Designing a minibinder against a PIG-L family deacetylase

How can one small protein satisfy a surface that mixes greasy side chains with charged ones? This site, on a PIG-L family deacetylase from Paenibacillaceae, asks a binder to cover nonpolar patches without stranding the charges nearby. All structures and binding effects here are computational estimates that await experimental testing.

Target sequence: MVSRYGFSYAHPDDETFLSGCLIRHLADQGEAPVLLLATCGEAGRQGLERAKNREELAQLREQEMEAAAEILGIAKVEHLKWPDGQLDEVDFPTLVQGIVAFIQRHQIEILFTFAEDGGNGHRDHIAISKATTAAVMSGECPSVRELYYTASPLLREQGYLPSIVIDTEPLWEVKAAALRAHETQHVTIGRYFGNLVDFPEERRWEAFVLSWQDGVWWPKNNVEATP

Starting binder: MPRFDPEKGGKLLFDADGNVVELTKEQEDEIEEEIFKQQLRDRFIFMKEEAREEDDDDEDEEEFEREFEPYLREYLPKYRARKRR

Structure prediction before any mutation:
């Protein structure tokens, strides 16, 4: 089994929101993608209260993540189990080292994470973005040849255009099934993706920007001219 | 999975069978605008969730879109202007 593709995100469901169709495509091609989550998502709001406290919610969300991983074809899910909502309060070298270990364990060559703005501004997204980038730049991860950021408003405003774009419509049923597996999060998921039956035209794309390749930042000069 | 080739421009778009989809420049521009709108929607949803109080009423789709429209309009002209032509 070859595990060349890795995804470094913050909370269970990030992988499906941002990369569900990409991950399934990679799995269908035999690539055995692997996932790192910094937390168990235990501070998340529940649509229906199934868990009475954060420990129970963490356990439920790990089970939901395992179900989603099976649907998407994720070969391995690893949780760092840092406190949800507080990643930027974790000792930064310690957070980075957890990501280094993940990269080394799987000999990851192509790595995905959030852009510097976290996409939507979530503090944990920003924290895992910084820590993943630092891990790649640390010199301890020589297997990594490419780093992608999920496309974001910040990157677009800076003129960094997507390098990979996935049309999710052909795999919508798979993505919707993985979203449904995150049962405790169905209210929040509904706000982003609707009823999980009708294809959400306004959320058609999974898009990623090649940020670093073989020691070069922004290698394709995807930057629009700016004054 | 095809690897991004720094010697070639353009985007990799894959269909359900894993085949690379060729795009015209017009199609690329349209997709880039849709991606930007999608990202702005995500940021707007997050902003509303961060401001949400426990006793706030749930927002229906029509009310959400009414609030999102001026937000989108503010950023969309900036996107078009930055694409140059």
């Amino acid at each position: 089994m070859v595990s060349r593709y890795g995804f470094s995100y913050a909370h269970p469901d990030d992988e499906t929101f941002l990369s569900g169709c990409l991950i399934r495509h990679l799995a269908d091609q035999g690539e055995a993608p692997v996932l790192l989550l910094a937390t168990c998502g235990e501070a998340g709001r529940q649509g229906l209260e199934r868990a009475k406290n954060r420990e129970e919610l963490a356990q439920l969300r790990e089970q939901e993540m395992e179900a989603a991983a099976e649907i998407l074809g994720i070969a391995k899910v690893e949780h760092l189990k840092w406190p949800d909502g507080q990643l930027d309060e974790v000792d930064f070298p310690t957070l980075v080292q957890g990501i280094v270990a993940f990269i080394q364990r799987h000999q990851i060559e192509i790595l995905f994470t959030f852009a510097e703005d976290g996409g939507n501004g979530h503090r944990d997204h920003i924290a895992i973005s910084k820590a993943t980038t630092a891990a790649v730049m640390s010199g301890e991860c020589p297997s990594v040849r490419e780093l992608y950021y999920t496309a974001s408003p910040l990157l677009r405003e800076q003129g960094y255009l997507p390098s990979i774009v996935i049309d999710t419509e052909p795999l919508w049923e798979v993505k919707a099934a993985a979203l449904r597996a995150h049962e405790t999060q169905h209210v929040t998921i509904g706000r982003y993706f609707g009823n999980l039956v009708d294809f959400p035209e306004e959320r058609r794309w999974e898009a990623f920007v090649l940020s670093w390749q073989d020691g070069v930042w922004w290698p394709k000069n995807n930057v629009e001219a700016t004054p | 999975m095809p690897r991004f080739d720094p010697e070639k421009g353009g985007k990799l778009l894959f269909d359900a069978d894993g085949n690379v989809v060729e795009l015209t420049k017009e199609q690329e521009d349209e997709i880039e605008e849709e991606i930007f709108k999608q990202q702005l929607r995500d940021r707007f949803i997050f902003m509303k969730e961060e401001a949400r109080e426990e006793d706030d009423d749930d927002e229906d789709e029509e009310e959400f879109e009414r609030e999102f429209e001026p937000y989108l309009r503010e950023y969309l002209p900036k996107y078009r202007a930055r694409k140059r032509r």

The binder has 85 residues and two helices. Each mutant is compared with the parent sequence, the best design so far. Mutated residues belong to the binder, and the partners they touch belong to the target.

1. Phe4Gln/Lys11Val/Lys83Val alters loop residues touching Ser163 and Leu210 (Phe4) and Pro162 and Val165 (Lys11), plus a second-helix lysine that grazes Arg156. Predicted binding holds steady, so the starting design remains the parent. Gln4 trades Ser163 for Lys220 and Val11 keeps only Val165, suggesting some latitude in this loop.

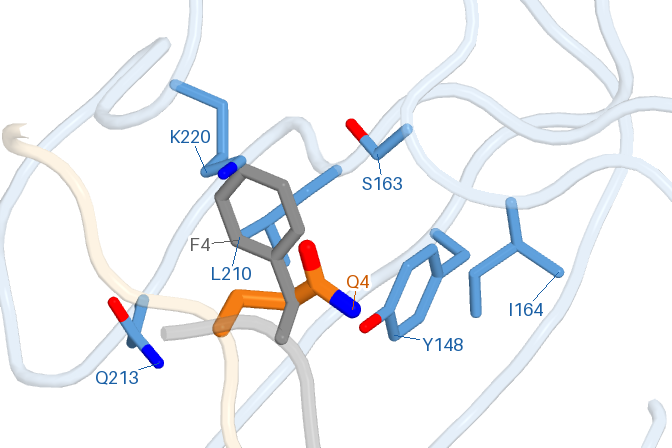
Phe4Gln near target Ser163, Leu210 and Lys220, with the old side chain gray, the new one orange and target residues blue. Each close-up shows one of several predicted models, with close polar atoms joined by dashes; the discussion ignores those that don't recur across predictions.

2. Leu13Ala/Gln39Ala trims a loop leucine lying against Val165, Ile166, Asp167 and Trp205, and a first-helix glutamine against Ala151, Ser152 and Pro153. The prediction is essentially unchanged. Ala13 loses steady contact and Ala39 gives up Ala151, so neither larger side chain appears essential.

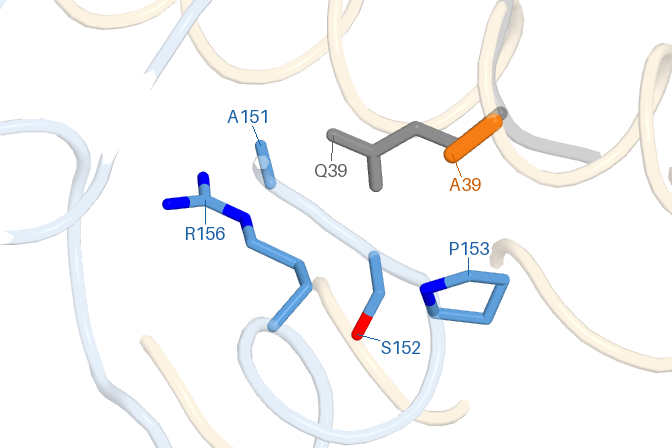
Gln39Ala beside target Ala151, Ser152 and Pro153.

3. Phe4Met/Phe14Tyr changes the loop rings touching Ser163 and Leu210 (Phe4) and Ile166 (Phe14). The mutant comes out level in the prediction. Met4 makes no lasting contact, while Tyr14 keeps Ile166 and adds a backbone hydrogen bond to Val165, possibly in compensation.

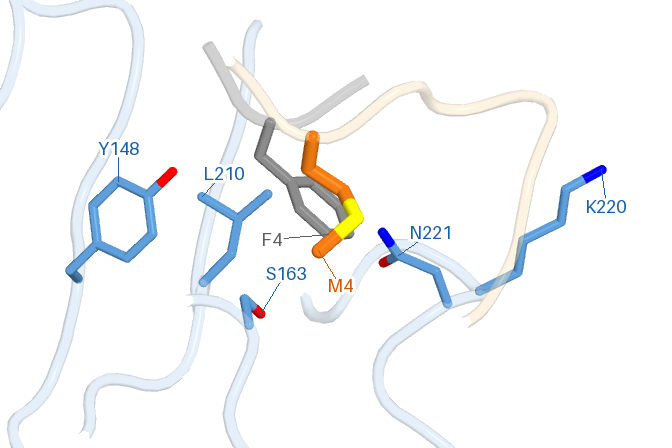
Phe4Met near target Ser163 and Leu210.

4. Ile31Val/Lys83His replaces a first-helix residue resting on Trp205 and the lysine skimming Arg156. The modelled interface is about as good as before. Valine still reaches Trp205, so a smaller hydrophobe seems sufficient; His83 hydrogen-bonds to Arg156 without evident benefit.

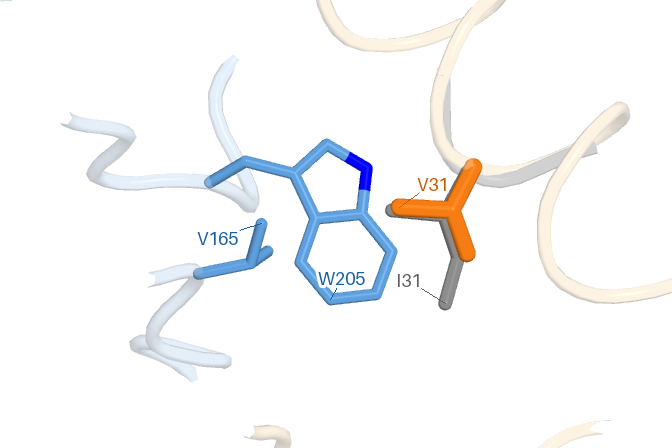
Ile31Val beside target Val165 and Trp205.

5. In Asp17Tyr/Phe46Gln, loop residue Asp17 has no stable partner, while first-helix Phe46 meets Asn120 and His122. There is no clear predicted gain or loss. Tyr17 remains unengaged and Gln46 retains both partners, so this polar patch apparently does not require a ring.

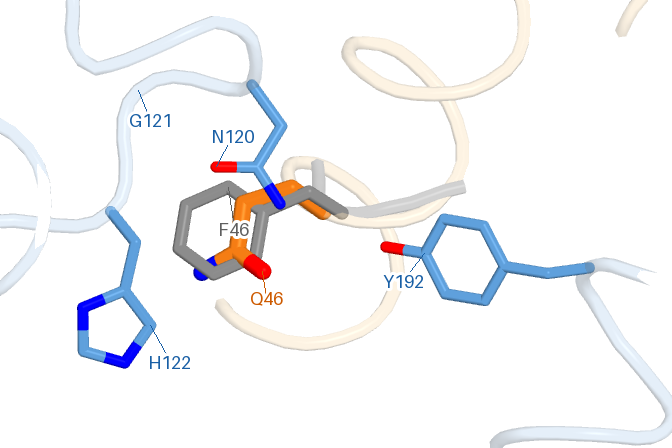
Phe46Gln beside target Asn120 and His122.

6. Met1Tyr/Arg3His removes a methionine nestled against Leu22, His25, Leu26 and Ile164, and an arginine salt-bridged to Glu146 and Asp214. Predicted binding hardly moves. Tyr1 makes just a backbone hydrogen bond to target Tyr5, and His3 disengages. Perhaps contacts at a flexible chain end contribute little.

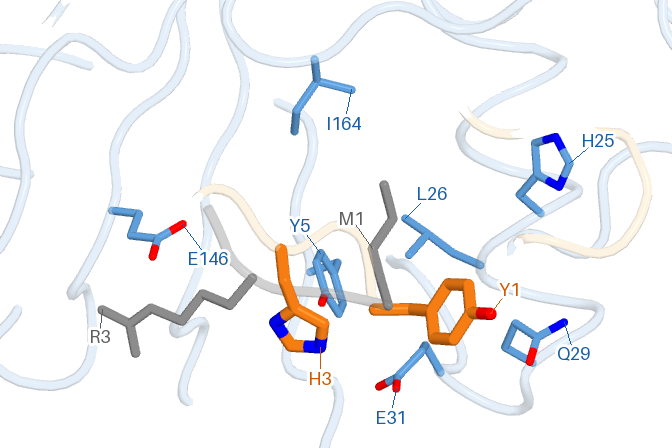
Met1Tyr/Arg3His near target Tyr5, His25, Leu26 and Glu146.

7. Lys11Arg/Phe46Leu revisits the lysine against Pro162 and Val165 and the ring against Asn120 and His122. The prediction is a tie. Arg11 reaches Leu161 and hydrogen-bonds to the Pro162 backbone, and Leu46 adds Gly121. Both retain the old chemical character, which may explain the tolerance.

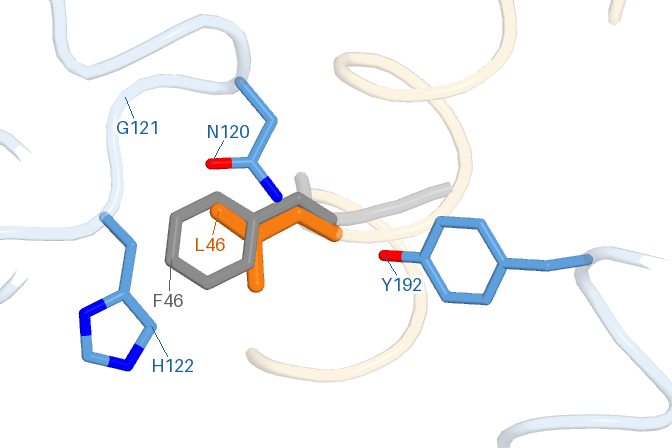
Phe46Leu beside target Asn120, Gly121 and His122.

8. Arg3Gly/Glu7Asn/Tyr79Gln changes the arginine bridging Glu146 and Asp214, a loop glutamate brushing Lys220, and a second-helix tyrosine against Arg156. Modelled binding stays much the same. Gln79 preserves the Arg156 contact and hydrogen-bonds to its backbone. Gly3 touches nothing steadily, again suggesting that those salt bridges are dispensable.

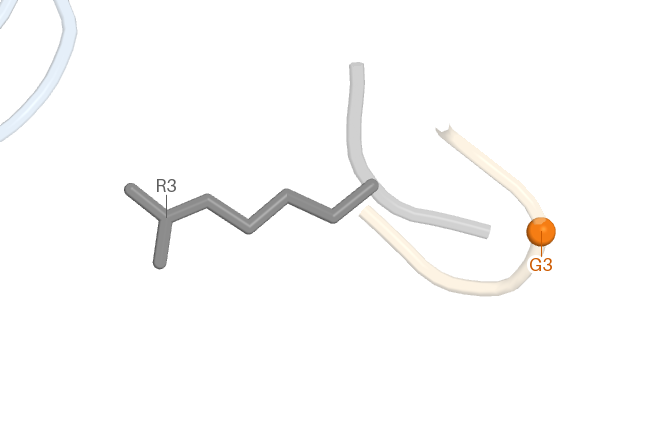
Arg3Gly, with the old binder laid onto the new pose and no target residue close enough to draw.

9. Asp42Ile/Arg82Lys replaces a first-helix aspartate that touches Tyr192 and salt-bridges Arg203, and a second-helix arginine bonded to the Glu157 backbone. Neither design leads in the prediction. Ile42 lies against Asn120 and Tyr192, while Lys82 only grazes Glu157. New packing, with a salt bridge from binder Glu61 to target Arg191, may offset the lost bonds.

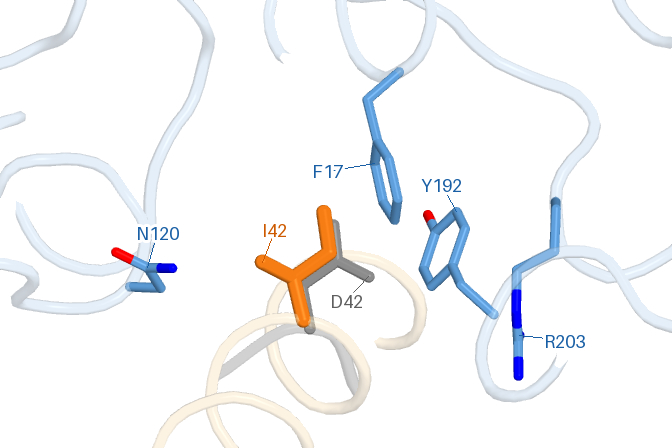
Asp42Ile among target Asn120, Tyr192 and Arg203.

10. Gly18Glu/Phe46Tyr alters a loop glycine skirting His25 and the ring against Asn120 and His122. The predicted effect is neutral. Glu18 merely brushes Gln29, and Tyr46 keeps the same partners, its hydroxyl apparently adding little.

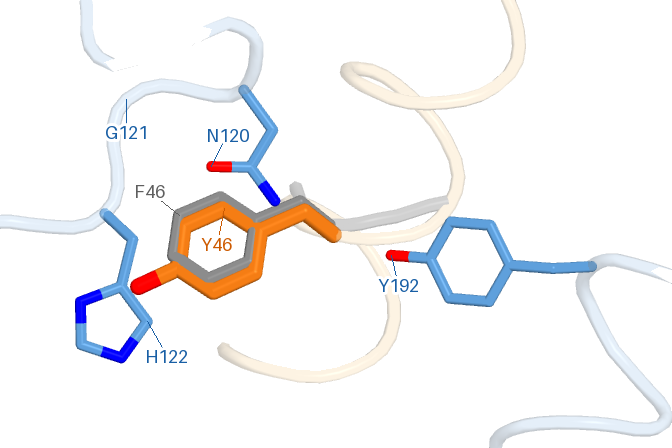
Phe46Tyr beside target Asn120 and His122.

11. Glu32Asp/Glu59Phe shortens a first-helix acid touching Leu161 and replaces a loop acid with no regular partner. The result is a predicted gain, and this mutant becomes the parent sequence. Asp32 keeps Leu161 and forms a backbone hydrogen bond with Arg156. Phe59 settles against Arg191, which loses its salt bridge to binder Asp58. Aromatic rings often pair well with arginine, a plausible explanation, though neither mutation is tested alone.

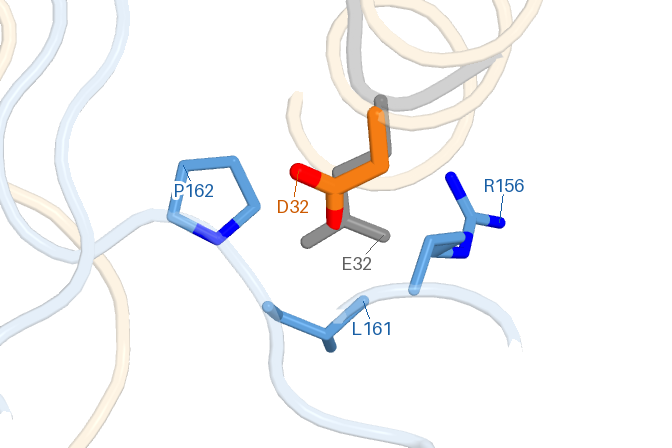
Glu32Asp near target Arg156, Leu161 and Pro162.

12. Ile35Lys/Tyr79Glu changes a first-helix isoleucine surrounded by Pro162, Val165, Trp205 and Ala207, and the tyrosine now hydrogen-bonded to Arg156 and Glu224. The predicted loss is large, and the mutant is discarded. The binder cannot be placed reliably, so its contacts are unknown. Burying lysine's charge in a nonpolar pocket is the likeliest cause. Position 79 accepted glutamine earlier, but glutamate could repel Glu224 and share the blame.

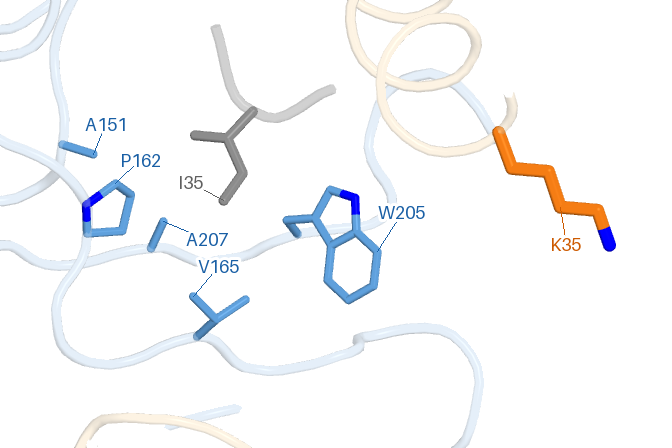
Ile35Lys laid onto the parent's pose, among target Pro162, Val165, Trp205 and Ala207.

13. Glu34Phe/Phe46Tyr/Tyr75Asn changes a first-helix glutamate hydrogen-bonded to Trp205, the ring against Asn120, Gly121 and His122, and a second-helix tyrosine just reaching Glu157. The modelled interface improves, and all three mutations join the parent sequence. Phe34 spreads across Glu202, Arg204 and Trp205, Tyr46 keeps Asn120 and His122, and Asn75 has no steady partner. Since Tyr46 brought no gain in mutant 10, the broader packing of Phe34 is an attractive but unproven explanation.

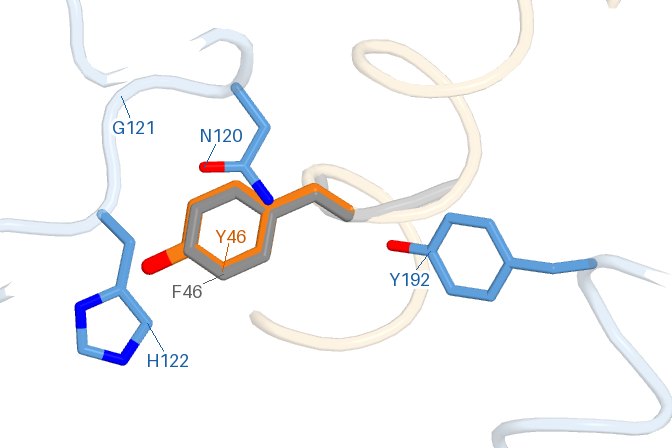
Phe46Tyr near target Asn120, Gly121 and His122.

14. Phe4Tyr/Arg85Gln alters the unengaged terminal arginine and the ring touching Ser163 and Leu210, whose backbone now bonds to Gln213. The prediction shows no real difference, and the parent stays. Tyr4 reproduces those contacts and Gln85 remains free, consistent with little chemical change at the interface.

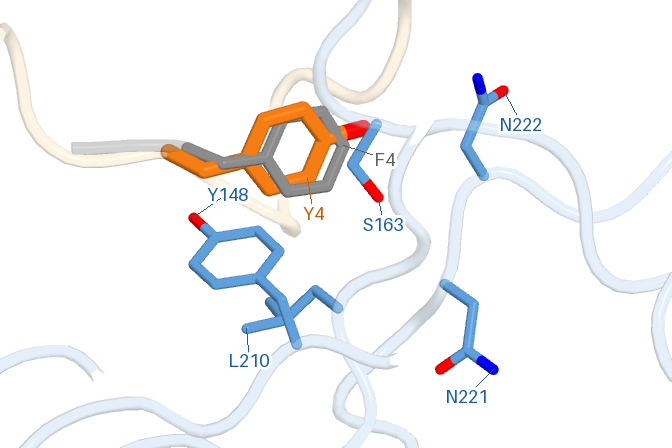
Phe4Tyr beside target Ser163 and Leu210.

15. Ala16Gly/Phe36Tyr changes a loop alanine grazing Gln29 and a first-helix ring against Pro153 and Arg156. Predicted binding is comparable to the parent's. Gly16 makes only glancing contacts, while Tyr36 adds a hydrogen bond to Glu157. That bond may do little more than replace one with water.

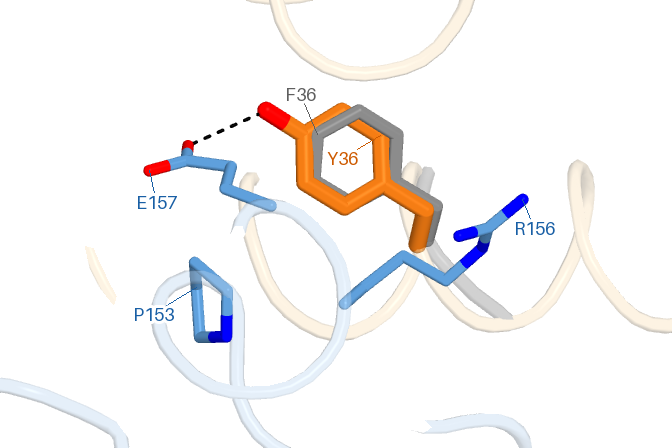
Phe36Tyr beside target Pro153, Arg156 and Glu157.

16. Phe4Tyr/Leu13Trp/Asp57Thr alters the ring on Ser163 and Leu210, the leucine on Val165 and Trp205, and a loop aspartate that touches Val187 and makes a backbone hydrogen bond with Arg191. The combination is predicted to diminish binding and is dropped. Tyr4 and Trp13 keep their partners, but Thr57 loses both. Tyr4 was tolerated in mutant 14, so suspicion falls on the lost Arg191 bond or tryptophan's bulk.

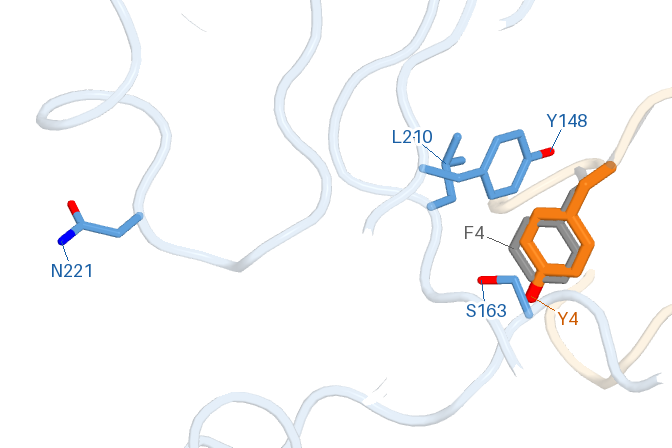
Phe4Tyr near target Tyr148, Ser163 and Leu210.

17. Asp56Glu/Arg85Gln lengthens a loop acid at the fringe of Arg191 and replaces the free terminal arginine. The mutant draws level in the prediction, leaving the parent in place. Glu56 still only skims Arg191 and Gln85 finds no partner, so both positions seem peripheral.

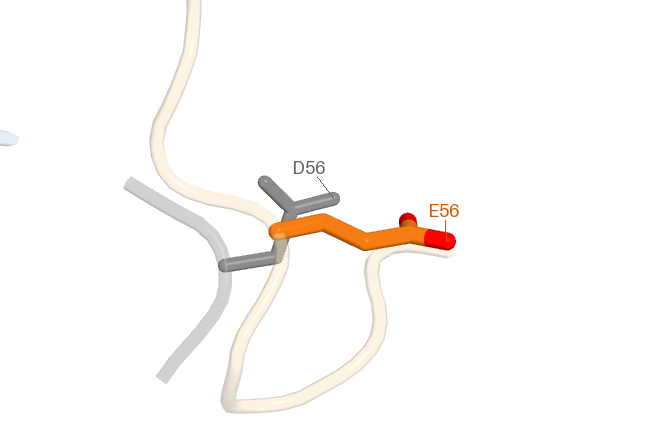
Asp56Glu, with no target residue close enough to draw.

The best design is mutant 13, carrying Glu32Asp/Glu34Phe/Phe46Tyr/Glu59Phe/Tyr75Asn. It comes out ahead of the starting binder in the prediction, with a confidently modelled interface.

Final binder: MPRFDPEKGGKLLFDADGNVVELTKEQEDEIDEFIFKQQLRDRFIYMKEEAREEDDDDFDEEEFEREFEPYLRENLPKYRARKRR

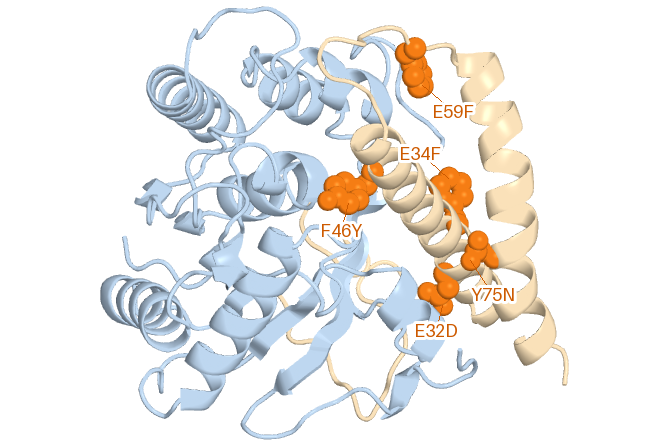
The whole final complex, with the target pale blue, the binder pale orange and side chains that differ from the start as orange spheres.

The predictions favor an interface centred on the binder's first helix. Position 35 appears to need a hydrophobe for the pocket beside target Trp205, supported by an aliphatic residue at 31 and an aromatic at 34. Binder Gln38 hydrogen-bonds to the backbone of target Arg204 and Trp205, and binder Leu12 pairs with the backbone of target Ser163 and Val165, though neither is tested by mutation. Around target Arg191, the favored arrangement combines binder Phe59 with the acids Glu49 and Asp57. Binder Asp32 is also retained, while positions 1, 3, 4 and 46 accept varied chemistry.

Above all, the predictions argue against a charge at binder position 35, at least alongside an acid at 79. They also discourage combining a bulky residue at 13 with the loss of Asp57, and they show little return from extra hydrogen bonds at the rim.